User: The target is Holliday junction resolvase: MMKYSKRKGYLAERKVRMILNKHGWTTVRSGGSLGSADLVCLWRGRCILIQVKSTSKSALYTSRIPKEIQGFPLYVVVDFGYGNIRVFKPGEKATESGGVPLSKFLKTFKTAVNSA

The starting nanobody, numbered sequentially along its chain, is: QVQLVESGGGSVQPGGSLRLSCVVSGYTSSVFFTGWFRQVPGKGLEWVSGINRNTGNTYYADSVKGRFTISQDNAKNTVYLQMNSLKPEDTAMYYCAAFERGPDYYPARVYWGKGTQVTVSS

The predicted pose of the binder on its target:
């Protein structure tokens, strides 16, 4: 039986996938097979790995999350609730006002690729 | 610059076996990971298996564990997927993907093959 905290994490993962899909990304669940990464995310010949966290607290420490998995850079996406979903690098203290909002993070890739 | 060519697909009855090959060519020194994905027309892409080029560590989706085995021959720049105990739900186009390391914290580059069809029909 899944613990309450794990179910909350699965719900946050679904929200993150919906946002990525809306921005044109293909998201594929890792199924636990790529360590702590939850999602393999693909867009226009690019790939990132994402770990999804959710918390009711105003901050979350990420120092135990590896900076990369099997050579893939890992991003930490934290759902703080109420639509506040933000992106951090492992090792950063994740706060409700820190990092980059997920939608803005994804637009950064579109701008860089399209401007080139 | 990196090119991938899959082969070994075909038609087989349930319970049968196939061996897929993926030859990775071009400038491959920065390729660190190779994997297999599959897709049924009109459905989403599904992760199947992967192998770390340097460590040899292997990874499998739950739906194929115990039935599929990924391996590599780095001297030939070739990755293999041995598929045993095939089921109708394994029917899909199978794509090999190679991942090239990018700059620090930038997304990896992914290169795809054209795919090889696997059909499992009773």
């Amino acid at each position: 039986m899944m613990k309450y905290s794990k179910r909350k994490g699965y719900l946050a993962e679904r929200k993150v996938r919906m946002i990525l899909n809306k921005h044109g990304w293909t998201t594929v669940r890792s199924g636990g097979s790529l360590g702590s990464a939850d999602l393999v995310c693909l867009w226009r010949g690019r790939c990132i790995l994402i770990q999804v966290k959710s918390t009711s607290k105003s901050a979350l420490y990420t120092s135990r999350i590896p900076k990369e998995i099997q050579g893939f850079p890992l991003y930490v996406v934290v759902d703080f609730g109420y639509g506040n979903i933000r992106v951090f690098k492992p090792g950063e203290k994740a706060t409700e006002s820190g990092g980059v909002p997920l939608s803005k993070f994804l637009k950064t890739f579109k701008t860089a690729v399209n401007s080139a | 610059q990196v090119q991938l060519v899959e082969s070994g697909g075909g038609s087989v009855q349930p319970g049968g076996s196939l061996r897929l090959s993926c030859v990775v060519s071009g400038y491959t020194s920065s390729v660190f990971f190779t994997g297999w994905f599959r897709q049924v027309p009109g459905k989403g892409l599904e992760w199947v298996s992967g192998i770390n080029r340097n460590t040899g560590n292997t990874y499998y989706a739950d739906s194929v564990k115990g039935r599929f085995t990924i391996s590599q021959d780095n001297a030939k720049n070739t990755v293999y997927l041995q598929m045993n105990s095939l089921k109708p739900e394994d029917t899909a186009m199978y794509y090999c993907a190679a991942f090239e390391r990018g700059p620090d914290y930038y997304p990896a580059r992914v290169y795809w093959g054209k795919g090889t069809q696997v059909t499992v029909s009773s």

Advisor: Every structure and outcome here is a computed prediction, not a laboratory measurement.

User: What happens with serine in place of the binder's Asn52 and leucine in place of Tyr105?

Advisor: Predicted affinity holds about steady, so the starting design stays. In CDR2, serine keeps asparagine's hydrogen bond to target Gln70. In CDR3, leucine loses the ring's packing against target Lys67 and Lys89 but keeps a backbone hydrogen bond to target Tyr75. New contacts elsewhere may offset the loss.

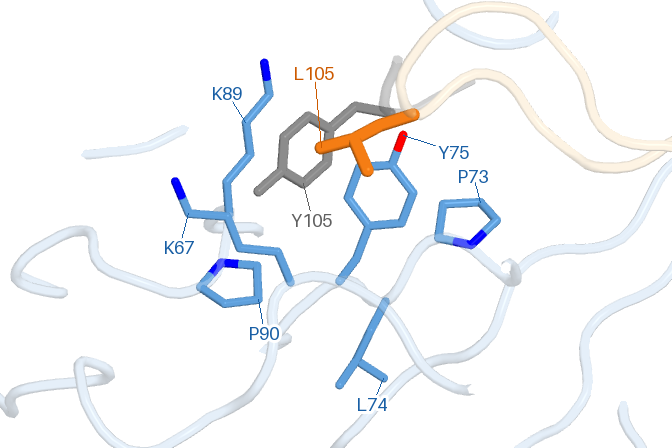
Leucine (orange) in place of Tyr105 (gray), with target residues including Lys67, Tyr75 and Lys89 in blue. Throughout, dashed lines are the polar contacts of just the one model drawn; some don't hold up in repeat predictions, and the text doesn't count them.

User: What about tyrosine in place of Phe32 and glycine in place of Phe99?

Advisor: Predicted affinity falls. Phe32, in CDR1, rests against target Gln70, Gly71 and Phe72, whereas tyrosine only grazes Gln70. Phe99, in CDR3, lies against target Cys47 and Phe72, and glycine gives up nearly all of that. Both substitutions uncover Phe72, a plausible cause.

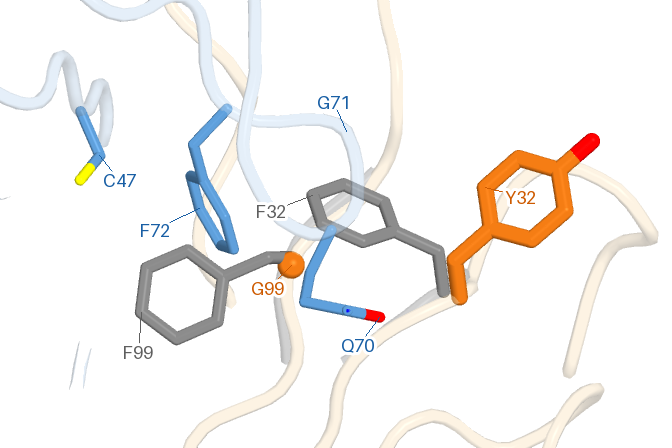
Tyrosine in place of Phe32 and glycine in place of Phe99, with target Cys47, Gln70, Gly71 and Phe72.

User: And tyrosine in place of Phe32 with leucine in place of Tyr106?

Advisor: This time predicted affinity falls sharply. Tyr32 hydrogen-bonds to the backbone of target Gln70 and Gly71 but leaves Phe72. Position 106, in CDR3, only brushes the target with either side chain. The new polar bonds may be a poor trade for aromatic packing, though either substitution could be responsible.

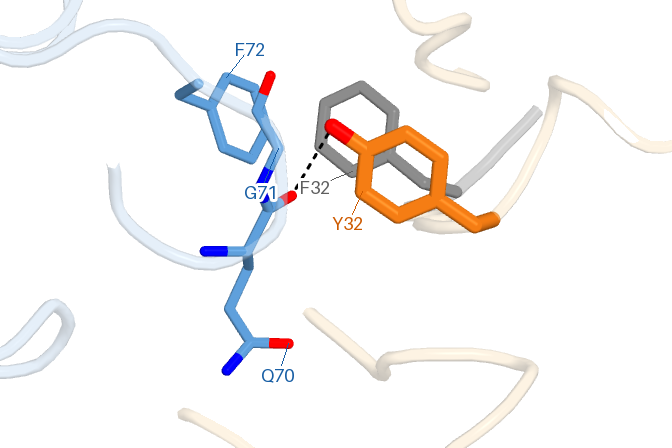
Tyrosine in place of Phe32, with target Gln70, Gly71 and Phe72.

User: How does isoleucine in place of both Phe99 and Val110 fare?

Advisor: There is a large fall in predicted affinity. In the starting design, Phe99 meets target Cys47 and Phe72, while Val110 in CDR3 sits against target Gly45 and Arg46, bonding backbone to backbone with Gly45. The variant cannot be placed reliably on the target, so its contacts offer no explanation.

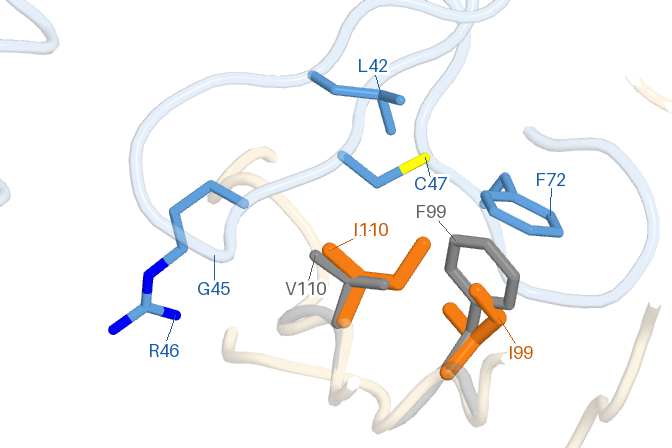
Isoleucine in place of Phe99 and Val110, with target Gly45, Arg46, Cys47 and Phe72.

User: What about phenylalanine in place of Tyr105 and serine in place of Arg109?

Advisor: Predicted affinity is essentially unchanged, and neither substitution is kept. Phenylalanine preserves the contacts with target Lys67, Tyr75 and Lys89, suggesting the hydroxyl is dispensable. Further along CDR3, serine replaces a positive charge near target Arg46 with a hydrogen bond to it. That looks favorable, yet the pair brings no clear gain.

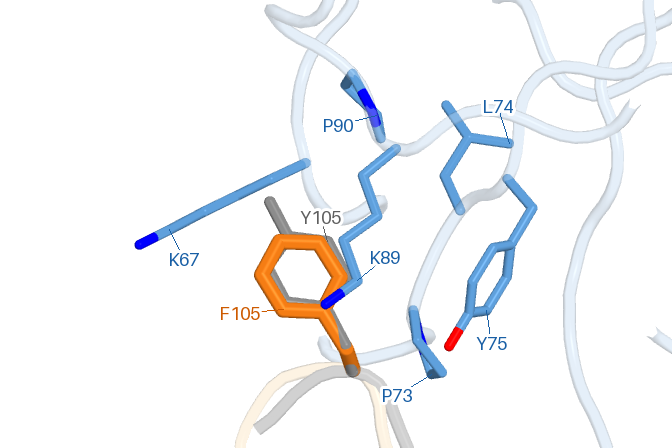
Phenylalanine in place of Tyr105, with target Lys67, Tyr75 and Lys89.

User: And leucine in place of Phe32 with arginine in place of Tyr106?

Advisor: Predicted affinity falls steeply. The variant removes the ring that lies along target Gln70, Gly71 and Phe72, and adds a charge where Tyr106 skims target Pro73 and Tyr75. No dependable arrangement of the complex emerges, so what the new side chains do is unknown.

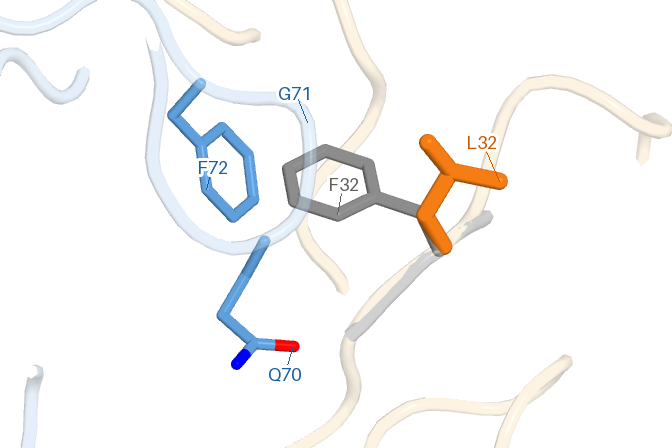
Leucine in place of Phe32, with target Gln70, Gly71 and Phe72.

User: What comes of glutamine in place of Phe32 and histidine in place of Arg109?

Advisor: The result is a fall in predicted affinity. Glutamine retains only a faint touch on target Gly71. Histidine eases the like-charge pairing with target Arg46 but hardly engages the target. The lost phenylalanine packing probably outweighs any electrostatic relief.

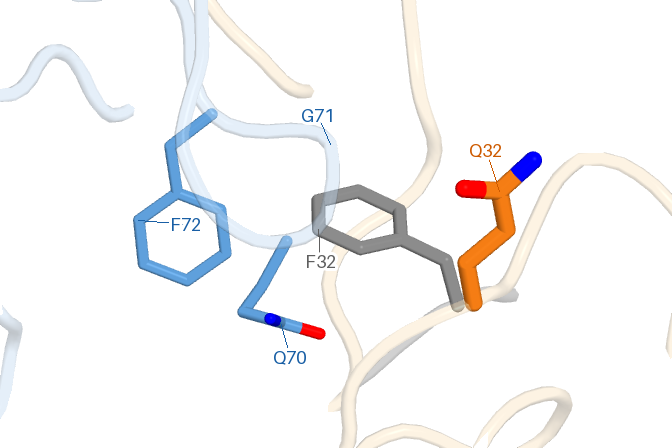
Glutamine in place of Phe32, with target Gln70, Gly71 and Phe72.

User: How about isoleucine in place of Phe33 and valine in place of Tyr106?

Advisor: Predicted affinity falls here too. Isoleucine, in CDR1, reaches target Gln70 and Phe72 as Phe33 does, and position 106 remains marginal. Elsewhere, binder Tyr59 loses contact with target Leu34. A smaller, branched side chain may fill the space at 33 less well, but the contacts do not settle it.

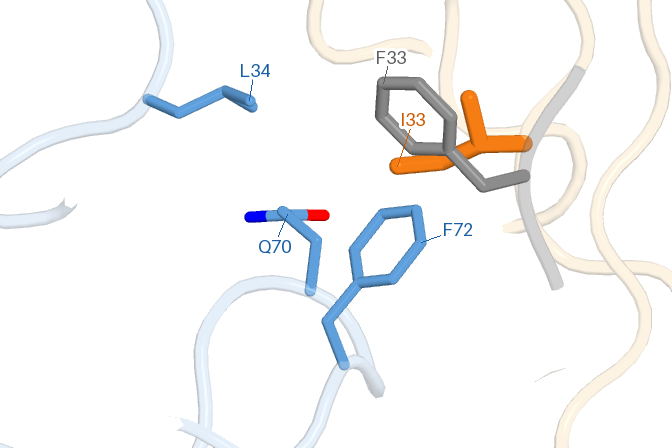
Isoleucine in place of Phe33, with target Leu34, Gln70 and Phe72.

User: And histidine in place of Phe32 with methionine in place of Phe33?

Advisor: Against the starting design, still the best design so far, predicted affinity falls. Methionine keeps contact with target Gln70 and Phe72, but histidine finds no lasting partner, and binder Arg101 loses its hydrogen bond to the backbone of target Gly71. A smaller, more polar ring seems a poor substitute at 32.

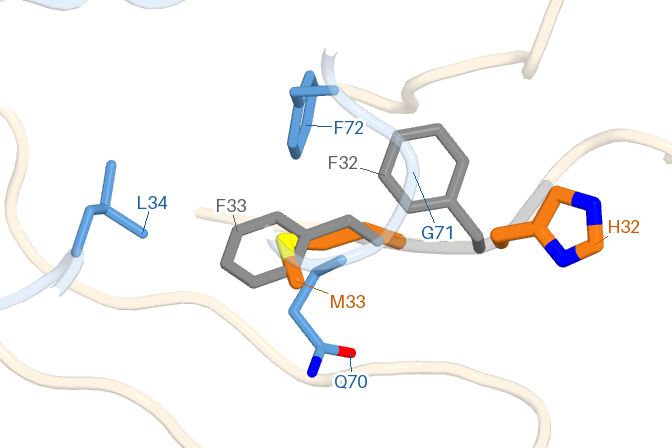
Histidine in place of Phe32 and methionine in place of Phe33, with target Leu34, Gln70, Gly71 and Phe72.

User: What about aspartate in place of Asn52 and serine in place of Asn57?

Advisor: Predicted affinity rises, making this the best design so far. Asn52 hydrogen-bonds to target Gln70 and Asn57 grazes it, yet neither new CDR2 residue holds a steady contact. Nearby, binder Tyr59 now lies against target Glu68 and hydrogen-bonds to its backbone, while framework Trp47 meets target Leu34. The benefit may be indirect, although that Trp47 contact also appears in variants that fare worse.

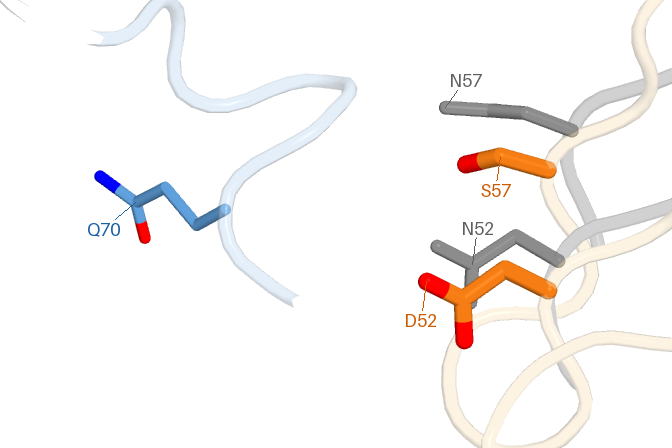
Aspartate in place of Asn52 and serine in place of Asn57, with target Gln70.

User: On that design, what do leucine in place of Tyr59 and arginine in place of Phe99 do?

Advisor: They bring a steep fall in predicted affinity and are not kept. Leucine lacks the hydroxyl that Tyr59 can offer the backbone of target Glu68, and arginine puts a charge where Phe99 meets target Cys47 and Phe72. Either could hurt, but the modelled complex is too uncertain to show how.

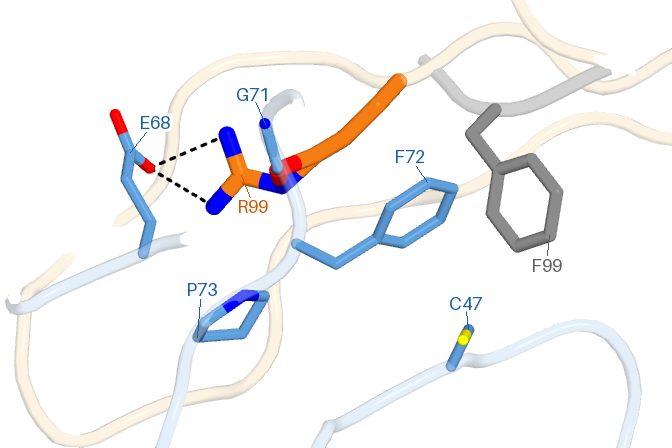
Arginine in place of Phe99, with target Cys47, Glu68 and Phe72.

User: And glutamine in place of Tyr59 with tyrosine in place of Pro107?

Advisor: Predicted affinity rises sharply, and both substitutions carry forward. In CDR2, Gln59 gives up target Glu68, hydrogen-bonds to target Ser33 and the Leu34 backbone, and nestles against Leu34 and Gln70. In CDR3, Tyr107 keeps proline's contacts with target Arg46 and Phe109, trading Ile48 for Val113 on the target's helix. The backbone of binder Tyr106 also gains a hydrogen bond to target Tyr75. A flexible amide may suit the target loop and a broad ring the helix, but their contributions cannot be separated.

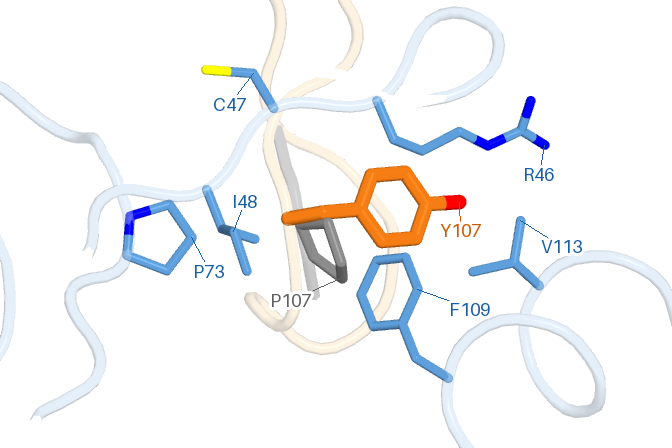
Tyrosine in place of Pro107, with target Arg46, Ile48, Phe109 and Val113.

User: From there, what about asparagine in place of Asp52 and methionine in place of Tyr106?

Advisor: Predicted affinity rises again, and this variant becomes the best design so far. Aspartate only skims target Gln70, whereas the restored asparagine hydrogen-bonds to it. Methionine keeps the bond to target Tyr75, which runs through the binder's backbone and needs no ring. Binder Gln59 loses its bond to target Ser33. Regaining Gln70 may explain the improvement, though methionine could contribute.

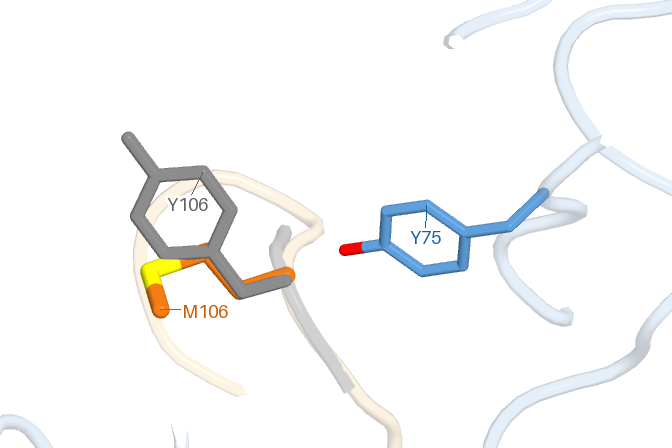
Methionine in place of Tyr106, with target Tyr75.

User: What happens with valine in place of Phe99 and aspartate in place of Tyr107?

Advisor: Predicted affinity falls a long way. Valine shortens the side chain that reaches target Cys47 and Phe72, and aspartate puts a small charged group where a ring meets target Arg46 and Phe109. Lost nonpolar surface is a reasonable guess, but there is no trustworthy placement to check it against.

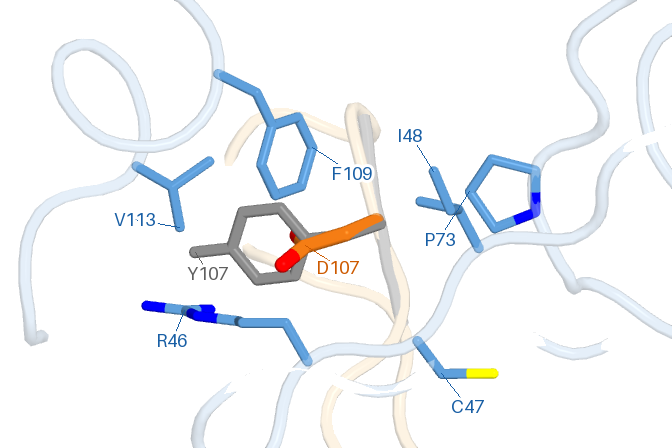
Aspartate in place of Tyr107, with target Arg46, Phe109 and Val113.

User: How about arginine in place of Phe32 and phenylalanine in place of Asn52?

Advisor: A large fall in predicted affinity follows. Arginine still touches target Phe72 but loses Gln70 and Gly71. Phenylalanine at 52 leans on target Gln70 and Phe72 without asparagine's hydrogen bond, and binder Phe33 and Ser57 both lose hold of Gln70. The added bulk apparently cannot make up for disrupting that network.

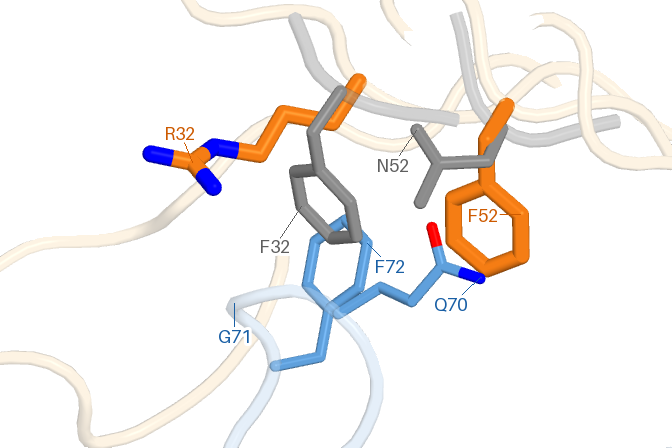
Arginine in place of Phe32 and phenylalanine in place of Asn52, with target Gln70, Gly71 and Phe72.

User: And leucine in place of Phe33 with glycine in place of Ala108?

Advisor: Predicted affinity falls far below that of the best design so far. Leucine still contacts target Gln70 and Phe72. Glycine, in CDR3, keeps the backbone pairing with target Cys47 but lacks the methyl group that touches Phe72. Binder Phe37 also loses target Val40, and binder Val110 loses target Arg46. Thinner packing and a looser loop may both matter.

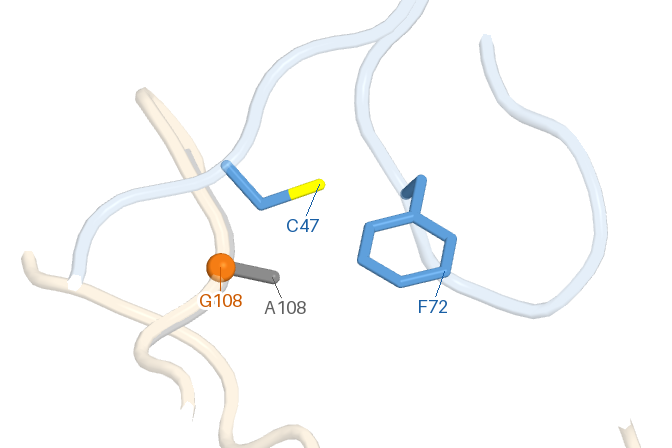
Glycine in place of Ala108, with target Cys47 and Phe72.

User: Which design is best overall?

Advisor: It has serine in place of Asn57, glutamine in place of Tyr59, methionine in place of Tyr106 and tyrosine in place of Pro107, with position 52 back to asparagine. Its predicted affinity is far above the starting design's, and its interface is modelled with confidence.

Its sequence is: QVQLVESGGGSVQPGGSLRLSCVVSGYTSSVFFTGWFRQVPGKGLEWVSGINRNTGSTQYADSVKGRFTISQDNAKNTVYLQMNSLKPEDTAMYYCAAFERGPDYMYARVYWGKGTQVTVSS

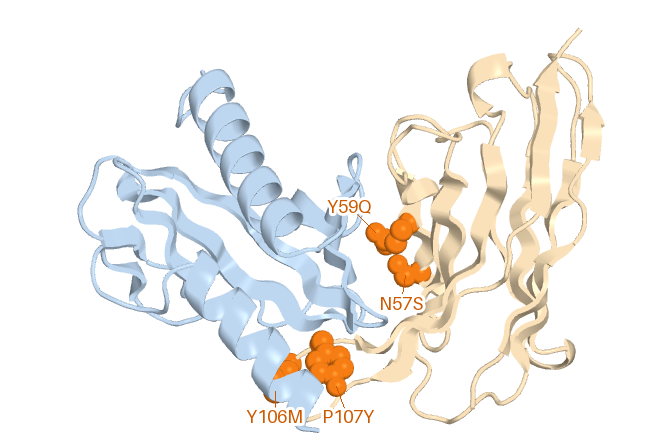
The whole final complex, with the target pale blue, the binder pale orange and side chains that differ from the start as orange spheres.

User: What does this target want from a binder?

Advisor: The predictions favor a nonpolar cluster around target Phe72, made of binder Phe32, Phe33, Phe99 and the small Ala108. Beside it, they favor neutral polar side chains in CDR2: Asn52 and Ser57 hydrogen-bond to target Gln70, and Gln59 to the backbone of target Leu34.

In CDR3, the backbone at 106, 108 and 110 bonds to target Tyr75, Cys47 and Gly45 respectively, with methionine accepted at 106 and a tyrosine ring at 107 against target Arg46 and Phe109. Framework Phe37, Leu45, Trp47 and Trp112 cover the target's nonpolar Val28, Leu34, Val40 and Leu42.

The predictions argue against replacing binder Phe32, Phe33 or Phe99, even conservatively, since predicted affinity falls in every variant that does. Phenylalanine at 52, aspartate at 107 and glycine at 108 are also suspect, but each comes paired with the loss of one of those rings, so their individual costs remain uncertain.